# Shaping a minibinder against SurE

A phenylalanine sits beside a tyrosine in a loop of the bacterial 5'-nucleotidase SurE, offering a binder an oily, aromatic surface. Nearby loops add methionines, exposed backbone and acidic side chains.

The target sequence: MRILVVNDDGIEAAGIIRLAALAKEFGEVWVVAPDAQCSAMSQRITVRGELQLRKRADFPVEGVEAYSLSGTPADCVKVAVEYLMKDQLPDIVFSGINKGYNVGYEIAYSGTVGATWEAISKGIRAIAFSVDMEEDYAVTQAHWSEVTRELLTKDITSHEIWNVNFPGCSLEDYKGIQWDAVPAKTQYFLDHYDAEEISEDCRRLTLAGIPITEAPAGTDISALMDGYISVSKIQSTIYKTSNH

The starting minibinder: SENEAFARKMRRALHQVKYLFGRDKDNAQALKFLKKHAEEFLKQLEEKLAANEDLTEEEIAELKDLIARMKALIERIAARIEELEAEEAAEAGN

The predicted pose of the binder on its target:
């Protein structure tokens, strides 16, 4: 199996290094990742100007073909499919492991998830992986292979991806896997803007917010708060009303 | 029970503080607010344990564990604040 690994956090991020190493169990691993962090890019692509694709022999996982790109997470998938791997396409895209959960309404902003939309638009299956903001990989390291092996056998349409969030808790606090968690119908952060008047016609705005601690049972947020791995099957907004 | 519901809320509060620590790790001012926030949770935990209203031995052990974890997290936050302030002072001296 040929596996393309991409992320939002950039090629030097701890999460993509770990994901590339874990993915070797399942096949031949290729990494294409942004040269710098690309927060909140969604499925943004570069349509004007140039992209620089650079072979990264310094990538710290042995036996992996690794490249950095001066573009977005979606650019990484697009460049891999249309140029780098065009003669033998990847069988699957693994996107992550993202620093910070991609849950609830924040899924829409995610470059980690956005790369998966790019993959499915090219007929390639995809799974998104995220962990807590402290990047506590205890649960991830112990259970990533179990989760991934199961998801490779589960039914999924060509318009859907798996979105997986790992709790940042100890193995003692880990409770299991919620296989059918749904994205909560709320933002994870209760955001507001702190505003400062800098002139009569100009305000400086700073985004501020605190994550919620309560969400309905059965949601991705509730699962993570209680120490569960959250697995959601999510559909691109283009195909939301077509579940054939 | 009410005691089980309280412990669950505090486990979720611990999770929230830990997540925010990861988010704000390089922002000394945000960490100062977080430390204060965490200290309020610690106070609630200590008051719950001291009141001892129909707590079982298992519930007492869980509260003590949560207290220990919150204290450890507060100490980590405080240490990080000191690091950031030392780094800022060193950079200002250049």
């Amino acid at each position: 199996m040929r596996i393309l690994v991409v992320n939002d956090d950039g090629i030097e991020a701890a999460g993509i290094i770990r994901l590339a190493a874990l993915a070797k169990e399942f096949g031949e691993v290729w990494v294409v990742a942004p040269d710098a962090q690309c927060s909140a890019m969604s499925q943004r692509i570069t349509v004007r100007g140039e992209l620089q694709l650079r072979k990264r022999a310094d990538f710290p996982v042995e036996g992996v073909e690794a490249y950095s790109l001066s573009g977005t997470p979606a650019d990484c998938v697009k460049v891999a499919v249309e140029y780098l791997m065009k003669d033998q396409l990847p069988d699957i895209v693994f996107s992550g492991i993202n620093k910070g959960y991609n849950v609830g309404y924040e899924i829409a902003y995610s470059g980690t998830v956005g790369a998966t939309w790019e993959a499915i638009s090219k007929g390639i299956r995809a799974i998104a992986f995220s962990v807590d903001m402290e990047e506590d990989y205890a649960v991830t390291q112990a259970h990533w292979s179990e989760v991934t092996r199961e998801l490779l056998t589960k039914d999924i349409t060509s318009h859907e991806i798996w979105n997986v969030n790992f709790p940042g808790c100890s193995l003692e606090d880990y409770k299991g896997i919620q296989w059918d968690a749904v994205p909560a119908k709320t933002q994870y952060f209760l955001d507001h803007y702190d505003a400062e008047e800098i002139s009569e016609d100009c305000r400086r705005l700073t985004l501020a917010g605190i994550p919620i601690t309560e969400a309905p049972a059965g949601t991705d947020i509730s699962a993570l708060m209680d120490g569960y791995i959250s697995v959601s099957k999510i559909q691109s907004t283009i195909y939301k009303t077509s579940n054939h | 029970s009410e005691n089980e519901a309280f412990a669950r809320k505090m486990r979720r509060a611990l999770h929230q503080v830990k997540y925010l620590f990861g988010r704000d790790k390089d922002n000394a001012q945000a960490l100062k607010f977080l430390k204060k926030h965490a200290e309020e949770f610690l106070k609630q935990l200590e008051e719950k344990l001291a009141a001892n209203e129909d707590l079982t031995e298992e519930e007492i052990a869980e509260l003590k564990d949560l207290i220990a974890r919150m204290k450890a997290l507060i100490e980590r936050i405080a240490a990080r604040i000191e690091e950031l302030e030392a780094e800022e002072a060193a950079e200002a001296g250049n």

Every structure here is computed, and every gain, loss or tie is an estimate rather than a measurement. The binder has 94 residues, and all residues named with higher numbers belong to SurE.

At the start, the binder's first helix lies across the site, with Tyr19 against the target's Tyr188 and Phe189. Each trial changes the best design so far, called the reference.

## Trial 1: Leu20 and Gly22

Problem: What happens with isoleucine in place of Leu20 and alanine in place of Gly22, both in the first helix?

Solution: Predicted affinity falls sharply. Leu20 rests on the target's Ile210 and Pro211, while Gly22 grazes Lys99, Met133 and Glu134. Branching near the backbone or an added methyl might crowd the fit, but the variant has no reliable pose to inspect.

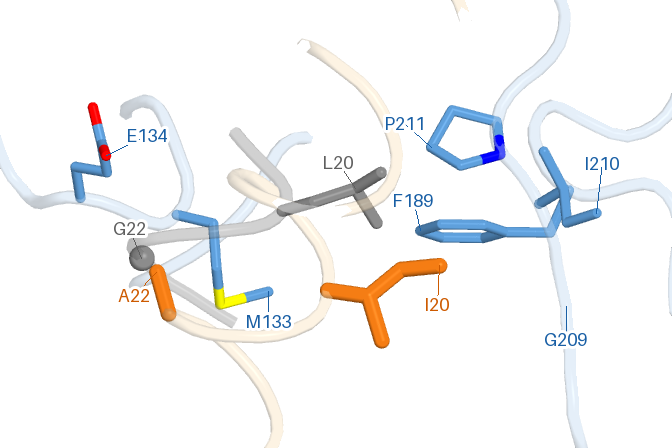
Isoleucine in place of Leu20 and alanine in place of Gly22 near Met133 and Pro211, with old side chains gray, new ones orange and target residues blue. In every panel, a dashed line is a polar contact in that particular model; only those that persist from model to model count as bonds in the text.

## Trial 2: Arg69 and Arg76

Problem: How does the third helix fare with lysine in place of Arg69 and glutamine in place of Arg76?

Solution: The modelled interaction gets much weaker. The arginines form salt bridges with the target's Asp173 and Glu134, respectively. Lysine is shorter and glutamine uncharged, so both bridges may suffer, though the variant's placement is uncertain.

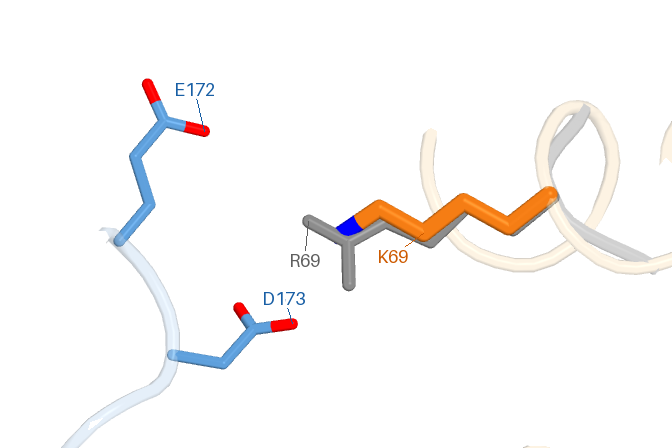
Lysine in place of Arg69, overlaid on the earlier pose near Glu172 and Asp173.

## Trial 3: Lys18 and Arg23

Problem: What about arginine in place of Lys18 and tyrosine in place of Arg23, in the first helix?

Solution: Predicted affinity rises substantially, and this becomes the reference. Tyr23 gives up arginine's hydrogen bond to the target's Gly209 backbone, keeps Met133 and adds Phe189. Arg18 only leans on Glu134, whereas lysine bridged Asp132, Glu134 and Asp136. Elsewhere, Gln16 gains a bond to the Tyr188 backbone and loses one to Pro211. Better packing may outweigh the lost bridges, but neither change can be credited alone.

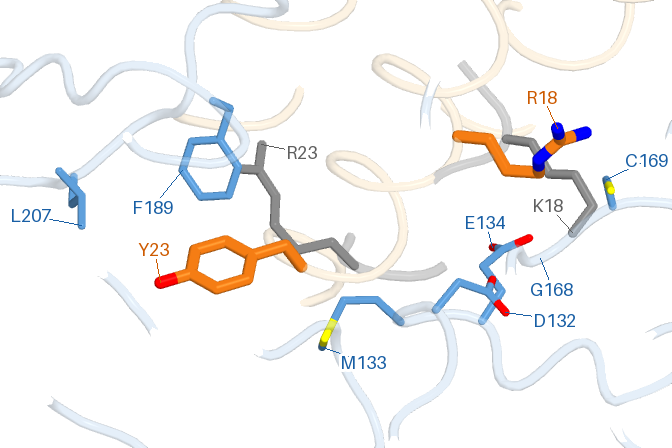
Arginine in place of Lys18 and tyrosine in place of Arg23, with Met133, Glu134 and Phe189.

## Trial 4: Arg8 and Arg12

Problem: Earlier in that helix, what follows from histidine in place of Arg8 and leucine in place of Arg12?

Solution: Predicted affinity decreases steeply. Both arginines pair with the target's Asp226, and Arg12 also hydrogen-bonds to Ser222 and the Thr213 backbone. No dependable pose emerges, perhaps because leucine and a mostly neutral histidine cannot sustain that network.

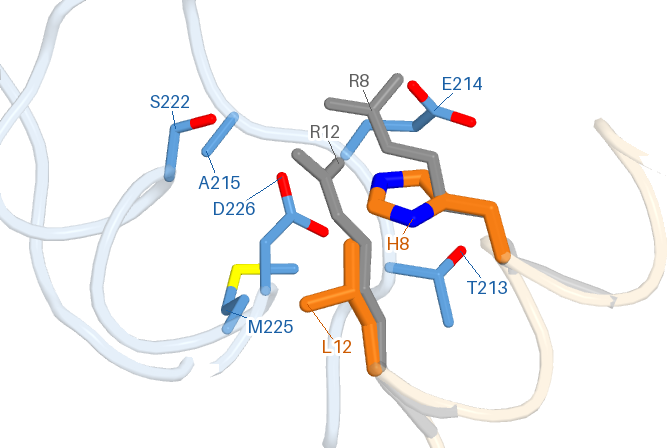
Histidine in place of Arg8 and leucine in place of Arg12, overlaid on the earlier pose near Ser222 and Asp226.

## Trial 5: Arg12 and Phe33

Problem: What do aspartate in place of Arg12 and asparagine in place of Phe33 do?

Solution: They make the modelled interaction far weaker, leaving the pose unresolved. Aspartate would bring negative charge toward the target's Asp226. In the second helix, Phe33 covers His192 and Ala208 through Ile210, packing that a small polar asparagine probably cannot supply.

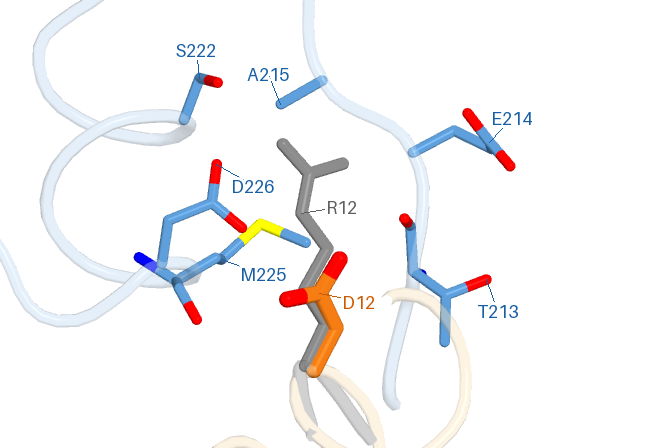
Aspartate in place of Arg12, overlaid on the earlier pose near Thr213 and Asp226.

## Trial 6: Arg12 and Phe41

Problem: How about glutamine in place of Arg12 and leucine in place of Phe41?

Solution: Predicted affinity falls a long way. Glutamine can hydrogen-bond but cannot replace the salt bridge to Asp226. Leucine offers less surface than Phe41, which presses from the second helix onto the target's Pro211 and Thr213. Without a trustworthy pose, either explanation is tentative.

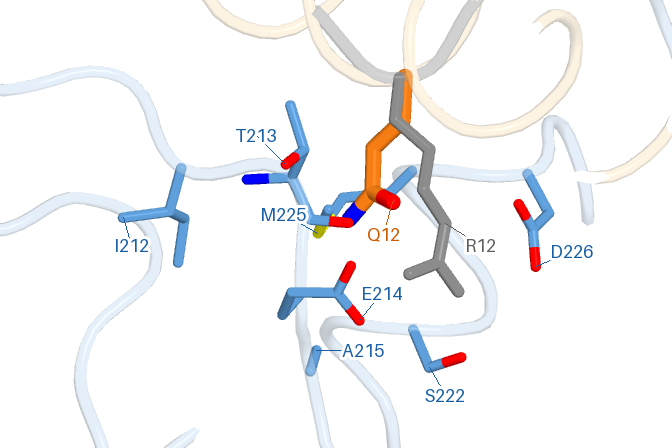
Glutamine in place of Arg12, overlaid on the earlier pose near Ser222 and Asp226.

## Trial 7: Phe21 and Gln29

Problem: What comes of tyrosine in place of Phe21 and lysine in place of Gln29?

Solution: Predicted affinity holds about level, and neither change is kept. Both original residues only skim the target. Tyr21 settles against Glu134 as Arg18 loses that contact, and Lys29, in the second helix, bridges to Glu196. These peripheral contacts appear to add little overall.

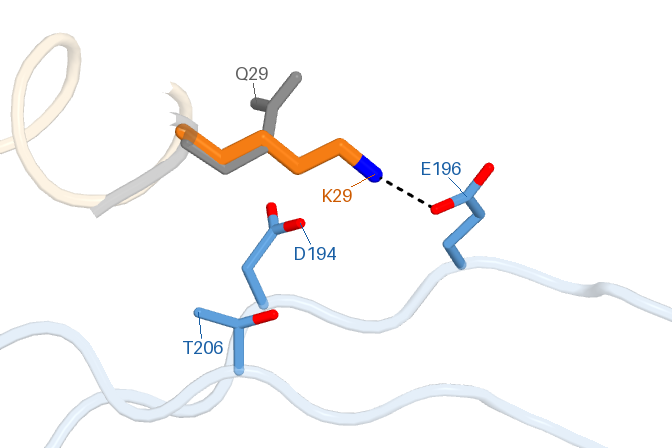
Lysine in place of Gln29, with Asp194, Glu196 and Thr206.

## Trial 8: Arg12 and Gln16

Problem: How does the first helix respond to serine in place of Arg12 and isoleucine in place of Gln16?

Solution: The modelled interaction weakens greatly. Ser12 still touches the target's Thr213 and Met225 but lacks arginine's salt bridge and hydrogen bonds. Ile16 likewise keeps its packing while losing bonds to the Tyr188 and Ile212 backbone. Packing alone seems a poor substitute for these polar links.

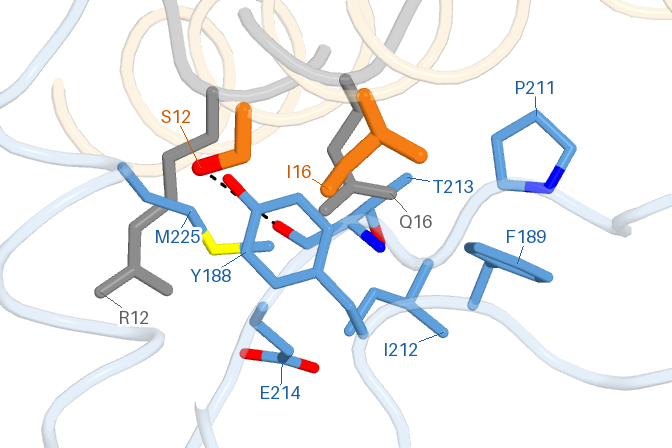
Serine in place of Arg12 and isoleucine in place of Gln16, with Tyr188, Ile212 and Thr213.

## Trial 9: Leu20 and Arg69

Problem: What is the effect of methionine in place of Leu20 and asparagine in place of Arg69?

Solution: Predicted affinity decreases. Met20 retains leucine's contacts with the target's Phe189, Gly209 and Pro211 and adds Ile210. However, Asn69 loses the bridge to Asp173, and the binder's Lys25 loses its bridge to Glu134. The missing charge pairs are a plausible cause.

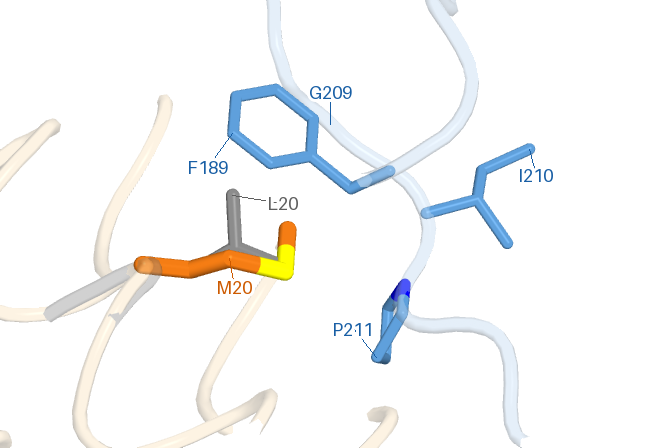
Methionine in place of Leu20, with Phe189, Ile210 and Pro211.

## Trial 10: His15 and Asp24

Problem: What happens with arginine in place of His15 and phenylalanine in place of Asp24, both in the first helix?

Solution: The modelled interaction gets stronger, and both changes join the reference. The old side chains hardly reach the target. Arg15 now hydrogen-bonds to the Met225 backbone, while Phe24 lies against Phe189 and Leu207 through Gly209, a surface better suited to a ring than a charge. Together they apparently outweigh Lys25 leaving Glu134 for the vicinity of the positively charged Lys99.

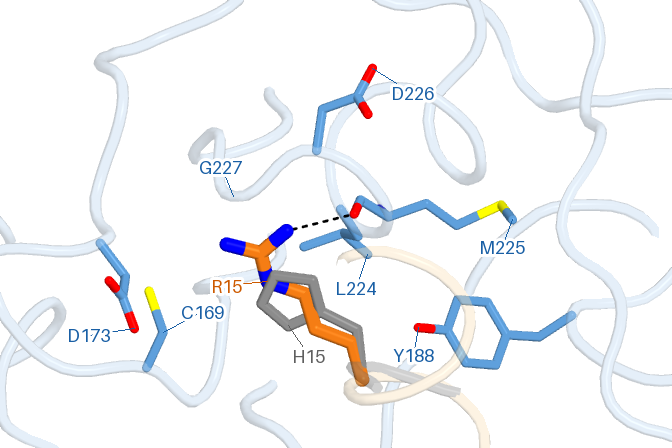
Arginine in place of His15, with Cys169, Tyr188 and Met225.

## Trial 11: Tyr19 and Leu20

Problem: What about lysine in place of Tyr19 and alanine in place of Leu20?

Solution: Predicted affinity falls heavily, with no convincing pose. Tyr19 nestles among the target's Tyr101, Met133, Tyr188 and Phe189 and bonds to the Tyr101 backbone. Lysine would put a charge in that largely nonpolar pocket, while alanine probably leaves a gap beside Phe189 and Pro211.

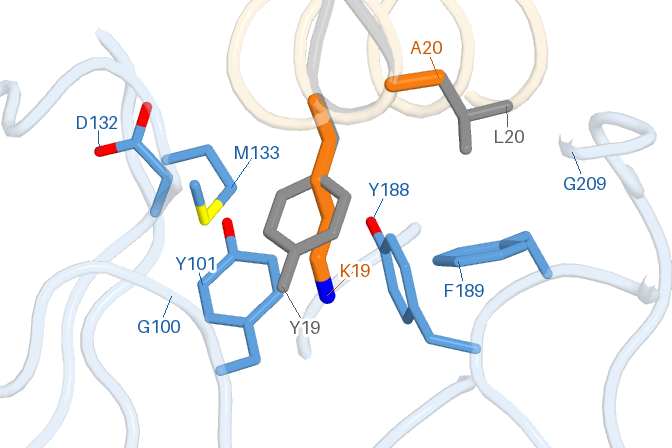
Lysine in place of Tyr19 and alanine in place of Leu20, overlaid on the earlier pose near Tyr101 and Phe189.

## Trial 12: Arg18 and Tyr23

Problem: How do phenylalanine in place of Arg18 and histidine in place of Tyr23 fare?

Solution: A large decrease in predicted affinity follows. In the current reference, Arg18 bridges the target's Asp132 and Glu134 and bonds to the Gly168 backbone, which phenylalanine cannot do. Histidine may also cover Met133 and Phe189 less well than tyrosine, though the new pose is unreliable.

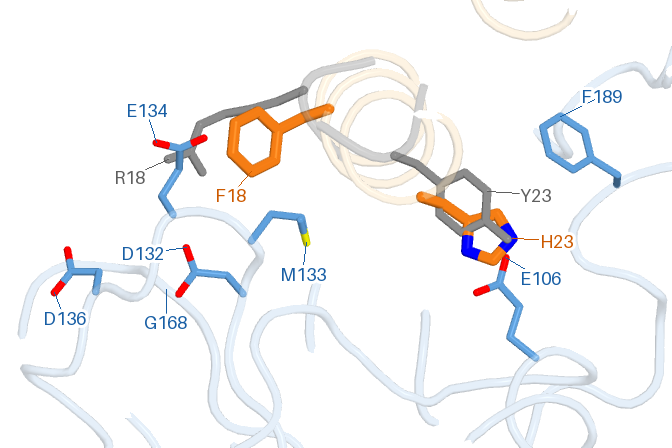
Phenylalanine in place of Arg18 and histidine in place of Tyr23, with Asp132, Glu134 and Phe189.

## Trial 13: Arg8 and Leu20

Problem: What results from histidine in place of Arg8 and serine in place of Leu20?

Solution: The modelled interaction becomes much weaker. His8 reaches the target's Asp226 with a hydrogen bond instead of a salt bridge. Ser20 keeps Phe189 but loses Gly209 and Pro211, and the binder's Phe24 and Phe33 shed some packing. New hydrogen bonds elsewhere apparently fail to compensate.

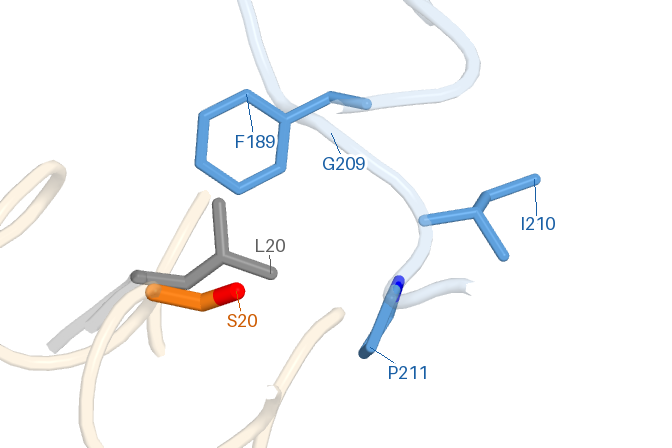
Serine in place of Leu20, with Phe189, Gly209 and Pro211.

## Trial 14: Arg15 and Arg76

Problem: What do leucine in place of Arg15 and glutamate in place of Arg76 bring?

Solution: Predicted affinity falls sharply, and the binder cannot be placed with confidence. Leucine's side chain cannot bond to the target's Met225 backbone. Glutamate would face Glu134 with a like charge, possibly turning attraction into repulsion.

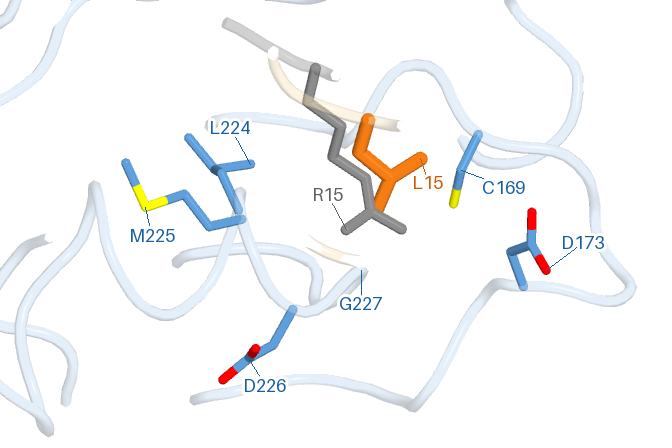
Leucine in place of Arg15, with Leu224, Met225 and Asp226.

## Trial 15: Phe21 and Tyr23

Problem: How about tyrosine in place of Phe21 and arginine in place of Tyr23?

Solution: Predicted affinity is essentially unchanged, so the reference stays. Arg23 touches the target's Met133 and Phe189 as tyrosine does, Tyr21 rests on Glu134, and Lys25 regains its salt bridge. In this setting, position 23 does not seem to need a ring.

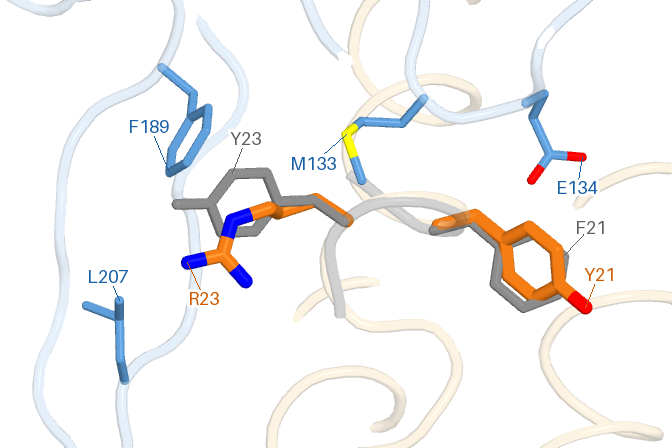
Tyrosine in place of Phe21 and arginine in place of Tyr23, with Met133, Glu134 and Phe189.

## Trial 16: Phe24 and Asn27

Problem: What happens with leucine in place of Phe24 and, in the following loop, proline in place of Asn27?

Solution: Predicted affinity decreases greatly. Leu24 holds only the target's Phe189, and Pro27 loses asparagine's faint contact with Thr206 and Leu207. The binder shifts, breaking Arg8's bridge to Asp226 and Arg12's bond to Thr213. Reduced packing or a stiffened loop could be responsible.

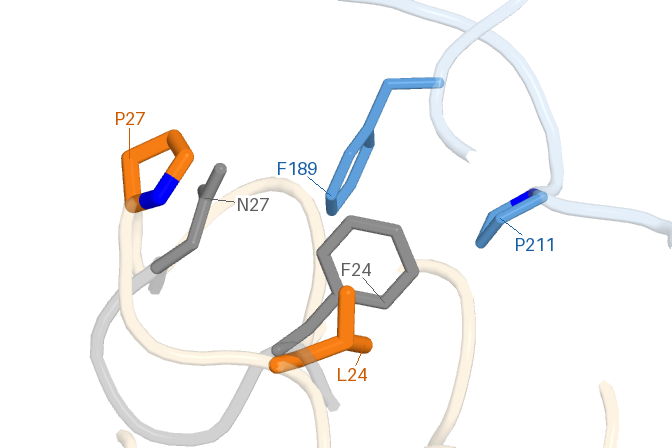
Leucine in place of Phe24 and proline in place of Asn27, with Phe189 and Pro211 and the old binder overlaid on the new pose.

## Trial 17: Tyr23 and Phe24

Problem: What follows from tryptophan in place of Tyr23 and tyrosine in place of Phe24?

Solution: The modelled interaction stays about as strong, and the reference is retained. Trp23 keeps the target's Met133 and Phe189, while Tyr24 keeps Phe189, Leu207 and Ala208 but loses Gly209. The larger side chains seem to do much the same job.

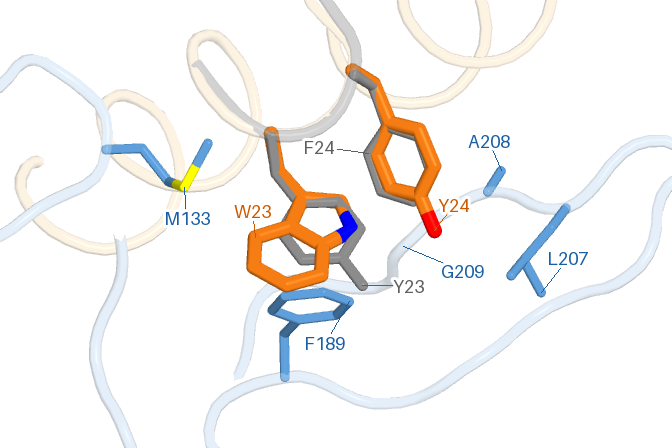
Tryptophan in place of Tyr23 and tyrosine in place of Phe24, with Met133, Phe189 and Leu207.

## What SurE wants from a binder

The best design comes from trial 10 and carries Arg15, Arg18, Tyr23 and Phe24. Its interface is confidently modelled, and its predicted affinity is far above the starting design's.

Its sequence: SENEAFARKMRRALRQVRYLFGYFKDNAQALKFLKKHAEEFLKQLEEKLAANEDLTEEEIAELKDLIARMKALIERIAARIEELEAEEAAEAGN

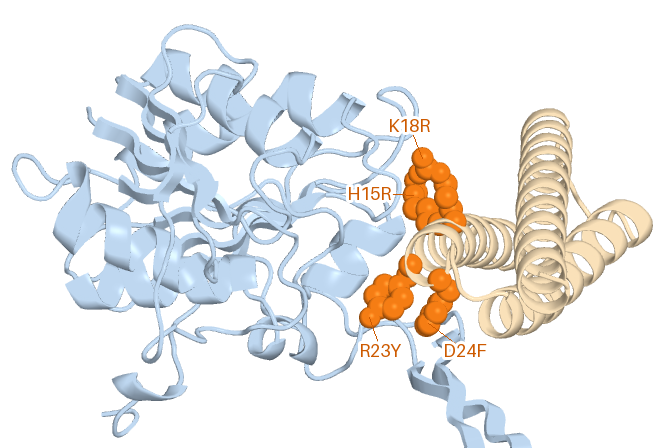
The final complex, with the target pale blue, the binder pale orange and side chains that differ from the start as orange spheres.

The predictions favor a first helix that surrounds the target's Phe189: tyrosine at binder position 19, a leucine-sized nonpolar residue at 20, a long or aromatic side chain at 23 and an aromatic ring at 24. From the second helix, Phe33 and Phe41 extend the packing along the target's Ala208 to Thr213.

Around that core, they favor arginines at 8 and 12 facing Asp226, at 18 and 76 facing Glu134, and at 69 facing Asp173, with Arg15 and Gln16 bonding to target backbone. Because the changes come in pairs, these individual roles remain inferences. The predictions argue against removing or reversing those charges, trading hydrogen bonds for packing alone, and shrinking the nonpolar side chains at the core.